Researcher: The problem at this site is an exposed strand flanked by small nonpolar side chains, with charged residues scattered among them. A binder has to satisfy the strand's backbone, cover the greasy patches and still answer the charges. The target is the alpha-L-rhamnosidase C-terminal domain-containing protein from Actinoplanes couchii, and the binder is an 83-residue minibinder.
Target: MGQWFYEELAGIKPAAAGYSKITIQPLPGGQYGVEHAAASVDTVRGLIRSGWTQAKDGSLKLDVTIPANTTATVYVPATAKGKVTEGNRPAHQSTGVRYAGHRLDAEVYEVGSGTYSFRVTA
Starting binder, the first baseline: QNRLIIEITFRKDPKDKDRNKPKRLRLVLTDDPSGRVVYDAEMDDNGIADVPRAFYKNSPGLVADIYRNGRLVLFRMHIALPQ

A model of the two together, with the target as the first chain:
Amino acid sequence: MGQWFYEELAGIKPAAAGYSKITIQPLPGGQYGVEHAAASVDTVRGLIRSGWTQAKDGSLKLDVTIPANTTATVYVPATAKGKVTEGNRPAHQSTGVRYAGHRLDAEVYEVGSGTYSFRVTA
Amino acid sequence: QNRLIIEITFRKDPKDKDRNKPKRLRLVLTDDPSGRVVYDAEMDDNGIADVPRAFYKNSPGLVADIYRNGRLVLFRMHIALPQ
Repeated sequence: MGQWFYEELAGIKPAAAGYSKITIQPLPGGQYGVEHAAASVDTVRGLIRSGWTQAKDGSLKLDVTIPANTTATVYVPATAKGKVTEGNRPAHQSTGVRYAGHRLDAEVYEVGSGTYSFRVTA
Repeated sequence: QNRLIIEITFRKDPKDKDRNKPKRLRLVLTDDPSGRVVYDAEMDDNGIADVPRAFYKNSPGLVADIYRNGRLVLFRMHIALPQ
């Protein structure tokens, strides 16, 4: 048994290599009369939550919770010209939120562990 | 304990002709890579489903579809699960 095992197990690198990635991609059903939908799942790393609310004017709230040692790709439904905020700031300027382009009718963000409050104006 | 909670609510519409009919909400969960249905059951009267882990424990991801009185009202909500 070598010193090698203690250094690998005690280091952050093996934990970082086991880092989890998830995708959150809501498809709001406002045309079907749905006001709110959410999913939450309890995992060994903590709670994952994704919930959206869409107002009559079409504005969207998307609230997500990302557990420890986890990153997420978050698809925020919006047009390419849609203004997306997180935590009362433009989303691309919010701490821990990295803009990753527009695709699939969404503004796409990479985020780490934490709680995020995305908002899209109509 | 409860591992996966799905919830849905609807706008009130006083002109909804079906407002006096029972709301039958059905949740269908599909395993994302395979497309196999792993859960198919009625939601409770409050639009909540509490899905036991046994139904999805081997799925790396899920797609949720919700039907109200047989009509699809939530389409392809993706729920990615950590490994």
How does it sit, and how far can we trust the picture?

Modeller: Structures and rankings alike come from a structure prediction model; no experiment has checked them. In the model, binder strand 1 runs along the target strand. The backbones of binder Arg3, Ile5, Glu7, Thr9 and Arg11 pair with target Asp42, Ser40, Ala38, Glu35/His36 and Gly33. Between them, Leu4, Ile6, Ile8 and Phe10 cover target Val41, Ala39 and Val34. Binder strand 6 and the C-terminal tail add further nonpolar contacts.

Researcher: Trial 1 makes three swaps in strand 1: I5V + I8V + F10Y. What happens?

Modeller: It ranks far worse, so the baseline stands. Val5 keeps its backbone bond to target Ser40, Val8 still touches Val34, and Tyr10 reaches Gly33 as well as Val34. But the whole pose shifts, and Arg11 loses its side-chain bond to the backbone of Ala55, while Ile79 and Ala80 lose contacts with Ala39 and Thr23. Slimmer side chains may fill the nonpolar surface less well, but the trial can't say which swap matters.

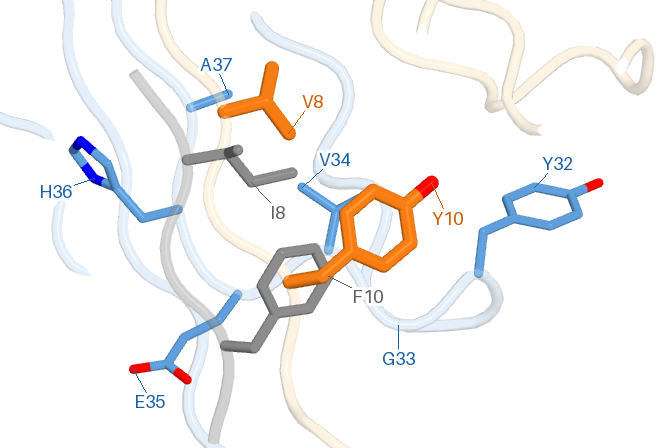
Close-up of I8V and F10Y beside target Val34 and Gly33, with old side chains gray, new ones orange and the target's residues blue. Each close-up shows one of several predicted models, with close polar atoms joined by dashes; the text counts only contacts that most of the models share.

Researcher: Trial 2 stays on that strand, with I8V + T9S.

Modeller: The predictions put it about level with the baseline, which is kept. Val8 still rests on target Val34. Ser9 holds the backbone bonds to Glu35 and His36, though it gives up Thr9's side-chain contact with His36. Those bonds belong to the backbone, which probably explains why the smaller residue is tolerated.

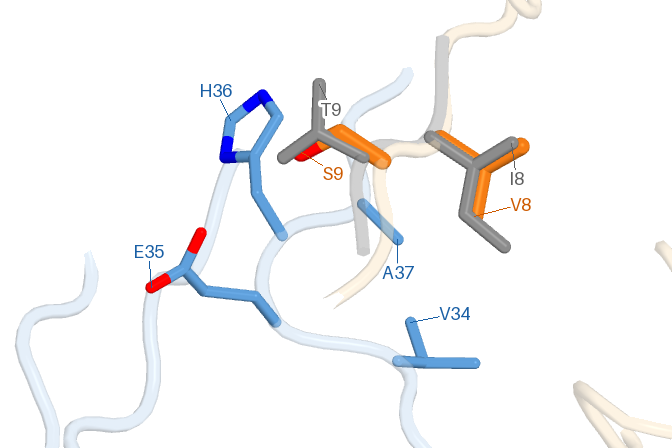
Close-up of I8V and T9S beside target Val34, Glu35 and His36.

Researcher: Trial 3 pairs N2R, in the loop before strand 1, with M77P in strand 6.

Modeller: This one is predicted to impair binding, and the baseline doesn't change. Asn2 only grazes target Asp42, whereas Arg2 lies against Thr43. Met77 grazes Ala38 and Ala39; Pro77 has no lasting contact. The pose moves, costing Arg11's bond to Ala55, Leu74's contact with Ala37 and Ala80's with Thr23. Proline has no backbone N-H to offer a strand, so M77P is a plausible culprit, though not an isolated one.

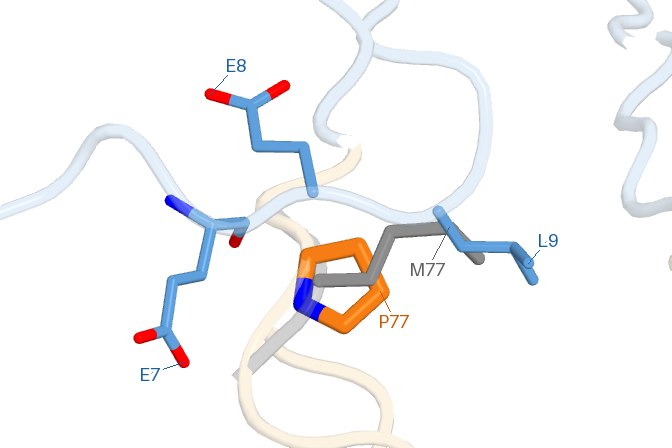
Close-up of M77P, with the old binder laid onto the new pose, near target Glu7, Glu8 and Leu9.

Researcher: Trial 4 is T9S + L72F, the second swap being in strand 6.

Modeller: No real difference by the score, so the baseline remains. Ser9 again keeps the backbone bonds to target Glu35 and His36 without the side-chain contact to His36. Phe72, like Leu72, only brushes Tyr32. Met77 gains a contact with Ala39. With so little changed at the interface, a level result is unsurprising.

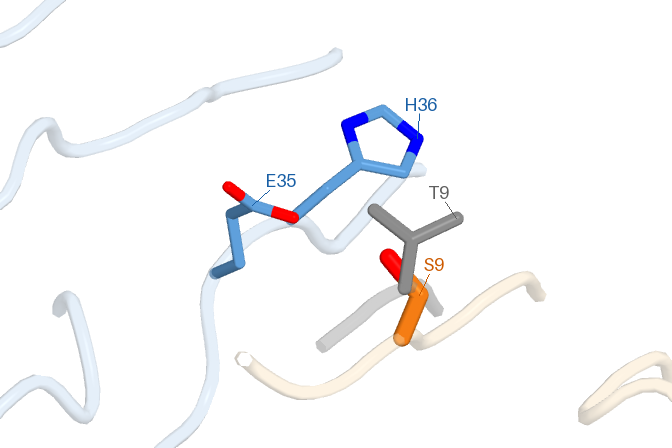
Close-up of T9S beside target Glu35 and His36.

Researcher: For trial 5, the swaps are R11P, at the end of strand 1, and S34D, in a distant loop.

Modeller: The pair is far inferior by the score, and the baseline holds. Arg11 pairs with target Gly33 through its backbone, bonds to the backbone of Gln54 and Ala55 through its side chain, and lies against Glu35 and Lys56. Pro11 keeps only the Glu35 contact. Position 34 touches nothing steadily in either version. Proline's lack of a backbone N-H and of a polar side chain fits the loss.

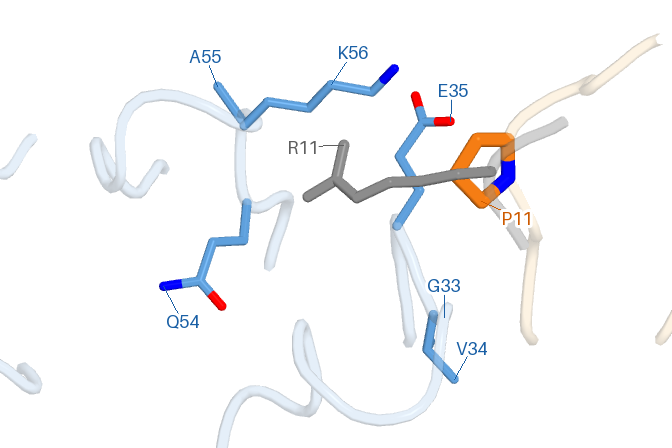
Close-up of R11P beside target Gly33, Glu35, Gln54, Ala55 and Lys56.

Researcher: Trial 6 combines T9S + P60D + P82L. Pro60 is in a loop and Pro82 in the C-terminal tail.

Modeller: It ranks better and becomes the new baseline, carrying all three swaps. Pro82 touches target Thr43 and Ile48; Leu82 touches both and adds Ile22. Ser9 keeps its backbone bonds, and position 60 has no steady contact before or after. Phe10 gains Gly33, while Ala80 loses Thr23. Leucine's nonpolar side chain suits the isoleucines, but the gain can't be assigned to P82L alone.

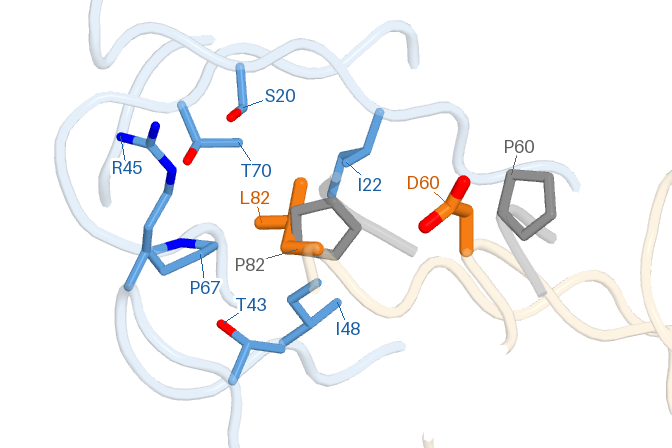
Close-up of P60D and P82L, with target Ile22, Thr43 and Ile48 among the residues drawn.

Researcher: From that baseline, trial 7 tries L74V in strand 6 with A80M in the tail.

Modeller: The result is worse, so the trial 6 design stays. Leu74 covers target Ala37, but Val74 merely grazes Leu27. Met80 sits on Ile22, just as Ala80 does, so its extra length brings no new steady contact. Ile6 picks up Ala39. The shorter side chain at 74 may leave Ala37 less covered, though either swap could be to blame.

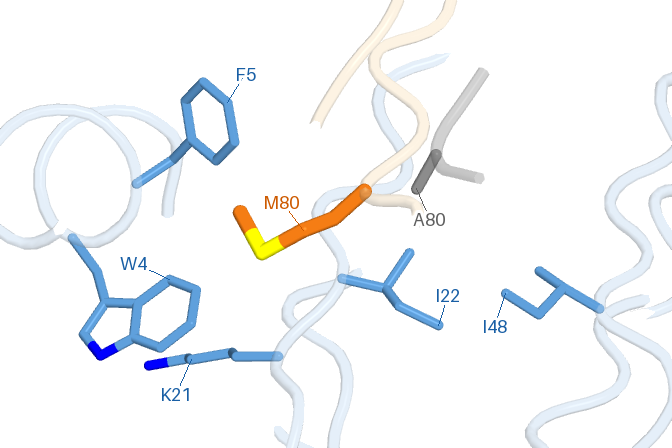
Close-up of A80M beside target Ile22 and Ile48.

Researcher: Trial 8 has I8V + S9W + A80L.

Modeller: These swaps are predicted to impair binding, and the baseline is unchanged. Val8 now only skims target Val34, His36 and Ala37, where Ile8 rests firmly on Val34. Trp9 retains Ser9's backbone bonds and adds side-chain contact with Glu35 and His36. Leu80 still meets Ile22, and Ile6 gains Ala39. Perhaps the bulky Trp9 disturbs its neighbour at position 8, but the trial doesn't separate the three.

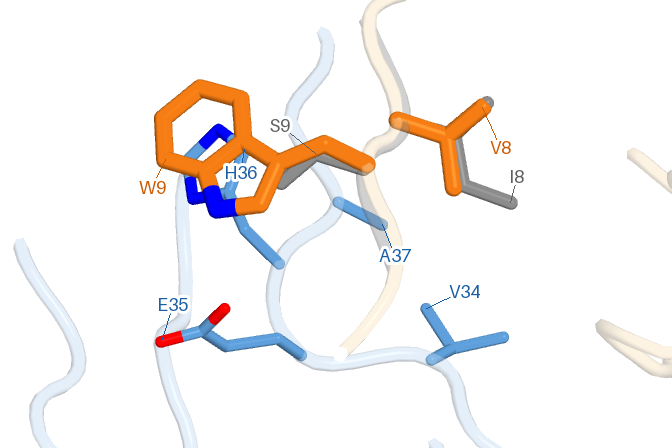
Close-up of I8V and S9W beside target Val34, Glu35 and His36.

Researcher: And trial 9, with L4Y + I5V + R11L?

Modeller: Far worse, with no change of baseline. Tyr4 covers target Ala39 as well as Val41, and Val5 keeps its bond to Ser40. Leu11 keeps the backbone bond to Gly33 and the contact with Glu35, but loses Arg11's side-chain bonds to the backbone of Val34 and Gln54. Asn2, Ile6 and Met77 gain contacts; Leu82 loses Thr43. Leucine can't replace those polar bonds, which may be part of the cost.

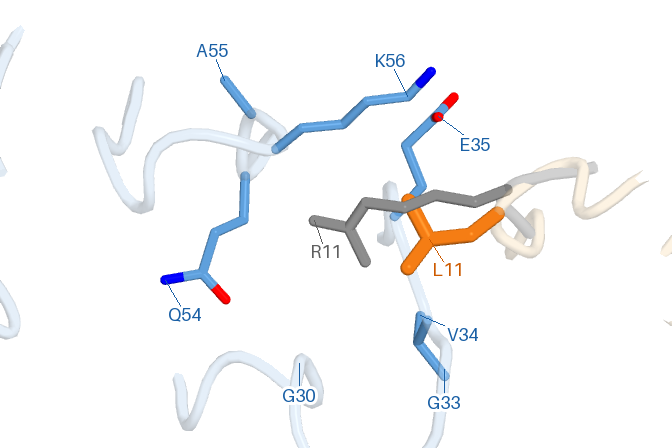
Close-up of R11L beside target Gly33, Val34, Glu35 and Gln54.

Researcher: Trial 10 makes the swaps S9N + L74F + I79W, the last one in the tail.

Modeller: That combination ranks far worse too, and the baseline stays put. Asn9 keeps the backbone bonds and touches target His36. Phe74 leaves Ala37 for Leu27, and Trp79 covers Val41 in addition to Ala39. The pose shifts, though: Glu7 loses its hydrogen bond to His36 and its salt bridge with Arg49, while Arg11 gains one with Glu35. Larger side chains at 74 and 79 may force that movement.

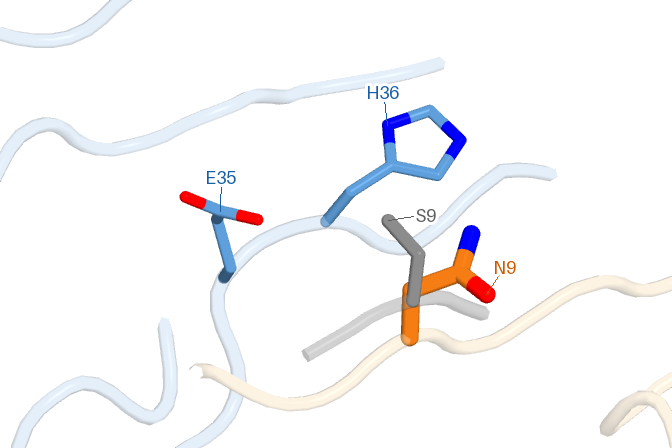
Close-up of S9N beside target Glu35 and His36.

Researcher: Trial 11 joins F75H in strand 6 to A80P in the tail.

Modeller: The score favors it, so this design is the new baseline. Ala80 sits on target Ile22; Pro80 moves to Ile24 and Ile48. Phe75 barely meets Leu27, and His75 has no steady contact. Ile6 gains Ala39, but Leu4, Leu74 and Leu82 lose contacts with Val41, Ala37 and Ile22. Proline is rigid and nonpolar, which may suit the two isoleucines, though F75H could contribute.

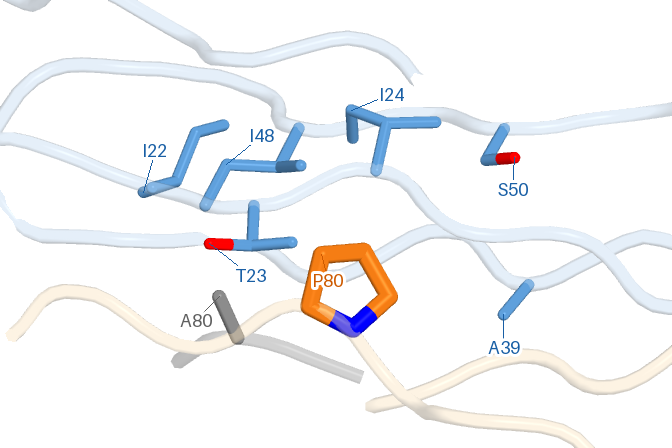
Close-up of A80P beside target Ile22, Ile24 and Ile48.

Researcher: On the new baseline, trial 12 tests N2R + I8V.

Modeller: It comes out about even, and the baseline is kept. Arg2 makes steady contact with target Asp42, its opposite charge, where Asn2 only grazes it. Val8 still rests on Val34. Met77 gains Ala37 and His78 gains Gln25, but Glu7 loses its hydrogen bond to His36. Those gains and that loss may offset each other.

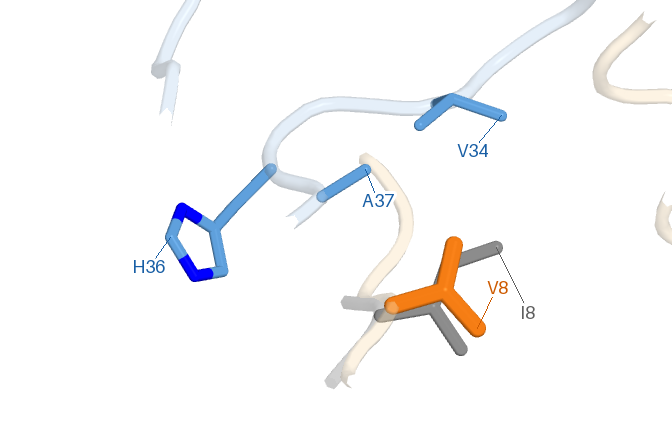
Close-up of I8V beside target Val34, His36 and Ala37.

Researcher: Trial 13 is L4Y + E7D, both in strand 1.

Modeller: By the score it is far inferior, leaving the baseline alone. Tyr4, like Leu4, only skims target Ala39, Ser40 and Val41. Asp7 keeps the hydrogen bond to His36 and the backbone bond to Ala38, but loses the salt bridge with Arg49 and the side-chain contact with Ala38. Pro80 also trades Ile24 and Ile48 for Ile22. Aspartate has the right charge but is shorter, which may explain the missing salt bridge.

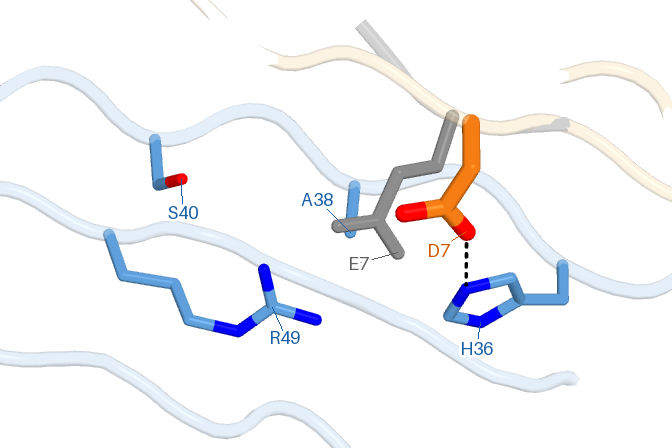
Close-up of E7D beside target His36, Ala38 and Arg49.

Researcher: In trial 14, the swaps are Q1N + R11Y + R71M.

Modeller: The ranking hardly moves, and the baseline stays. Tyr11 keeps the backbone bond to target Gly33 and a side-chain bond to the backbone of Gln54, and it spreads over Gly33, Val34, Glu35 and Lys56. Met71 gives up Arg71's contact with Tyr32, while Val73 and His75 gain backbone bonds to Tyr32, Gly29 and Gly30. Tyrosine is both polar and aromatic, so it may stand in for arginine here.

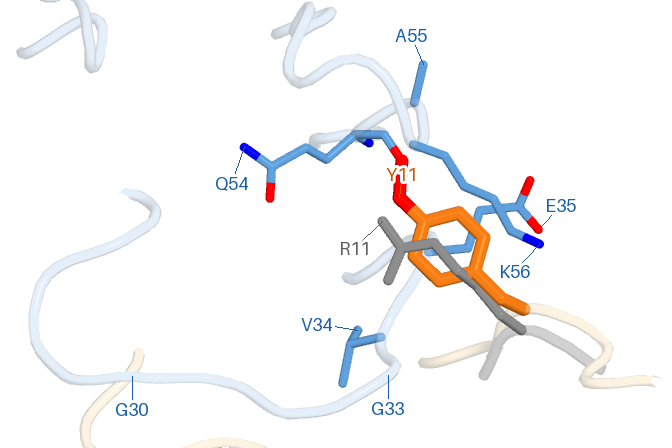
Close-up of R11Y beside target Gly33, Glu35, Gln54 and Lys56.

Researcher: Trial 15 goes to F10L + R11N + I79V.

Modeller: It ranks worse, and the baseline is retained. Leu10 keeps target Val34 but loses Gly33. Asn11 keeps its backbone bond to Gly33, without Arg11's side-chain bonds to the backbone of Val34 and Gln54 or its contact with Glu35. Val79 still covers Ala39, and Leu74 gains Ala37. Asparagine is polar but short, a likely handicap at position 11.

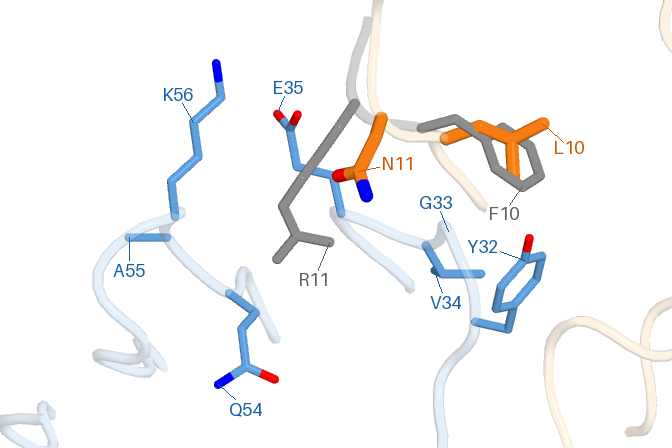
Close-up of F10L and R11N beside target Gly33, Val34, Glu35 and Gln54.

Researcher: Does trial 16, R11K + L72I + Q83L, fare any differently?

Modeller: It is also predicted to impair binding, so the baseline stands. Lys11 keeps the backbone bond to target Gly33 and the contact with Glu35, but not the side-chain bonds to Val34 and Gln54. Ile72 only brushes Tyr32, as Leu72 does, and Leu83 loses a faint touch on Lys21. Leu4, Tyr56 and Leu74 gain contacts, while Val73 loses Val34. Positive charge alone seems not to replace arginine's bonds.

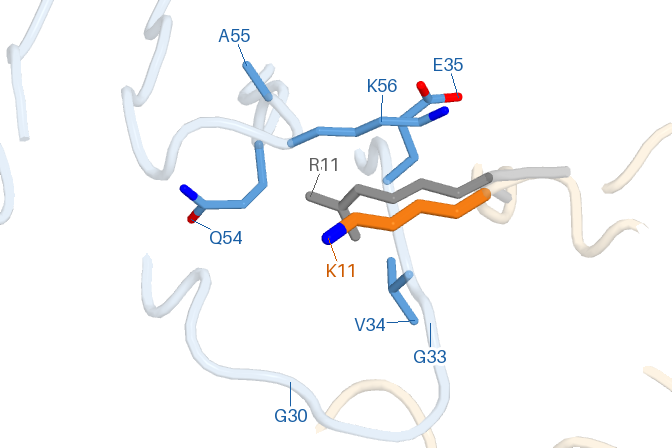
Close-up of R11K beside target Gly33, Val34, Glu35 and Gln54.

Researcher: Trial 17 takes D32E, in a loop, with H78R in strand 6.

Modeller: It ranks level with the baseline, which isn't replaced. Arg78 rests on target Thr23 as His78 does, and position 32 has no steady contact either way. Ile79 loses Ala39, with no visible penalty in the ranking. The contacts don't explain why.

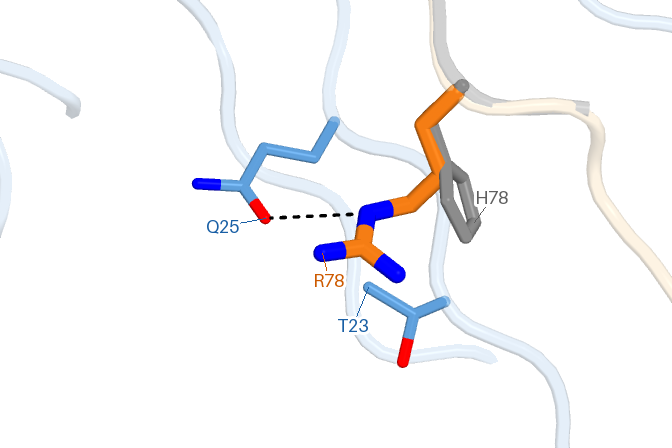
Close-up of H78R beside target Thr23 and Gln25.

Researcher: Which design is best overall, then?

Modeller: The trial 11 design, which ranks better than the start and has a confidently predicted interface. It carries T9S + P60D + F75H + A80P + P82L.
Final binder: QNRLIIEISFRKDPKDKDRNKPKRLRLVLTDDPSGRVVYDAEMDDNGIADVPRAFYKNSDGLVADIYRNGRLVLHRMHIPLLQ

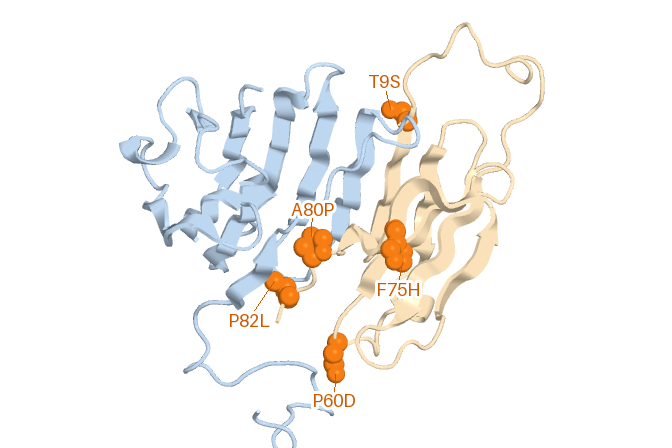
The whole final complex, with the target pale blue, the binder pale orange and the side chains that differ from the start shown as orange spheres.

Researcher: What does this target want from a binder?

Modeller: The predictions favor a strand whose backbone pairs with target Gly33 through Asp42, carried by binder positions 3, 5, 7, 9 and 11. Position 8 needs a nonpolar side chain for Val34; valine ranks level with isoleucine in two pairings. Position 9 accepts serine, while tryptophan and asparagine appear only in losing combinations. Position 7 favors glutamate, which can reach both His36 and Arg49.

At position 11, arginine or tyrosine looks best, bonding to the backbone of Gln54; proline, leucine, asparagine and lysine all sit in trials that rank worse. In the tail, proline at 80 and leucine at 82 offer nonpolar cover for Ile24, Ile48 and Thr43, and both arrive in winning combinations.

What to avoid, with less certainty because the swaps come together: tyrosine at 4, proline at 77, and resizing leucine 74 or isoleucine 79.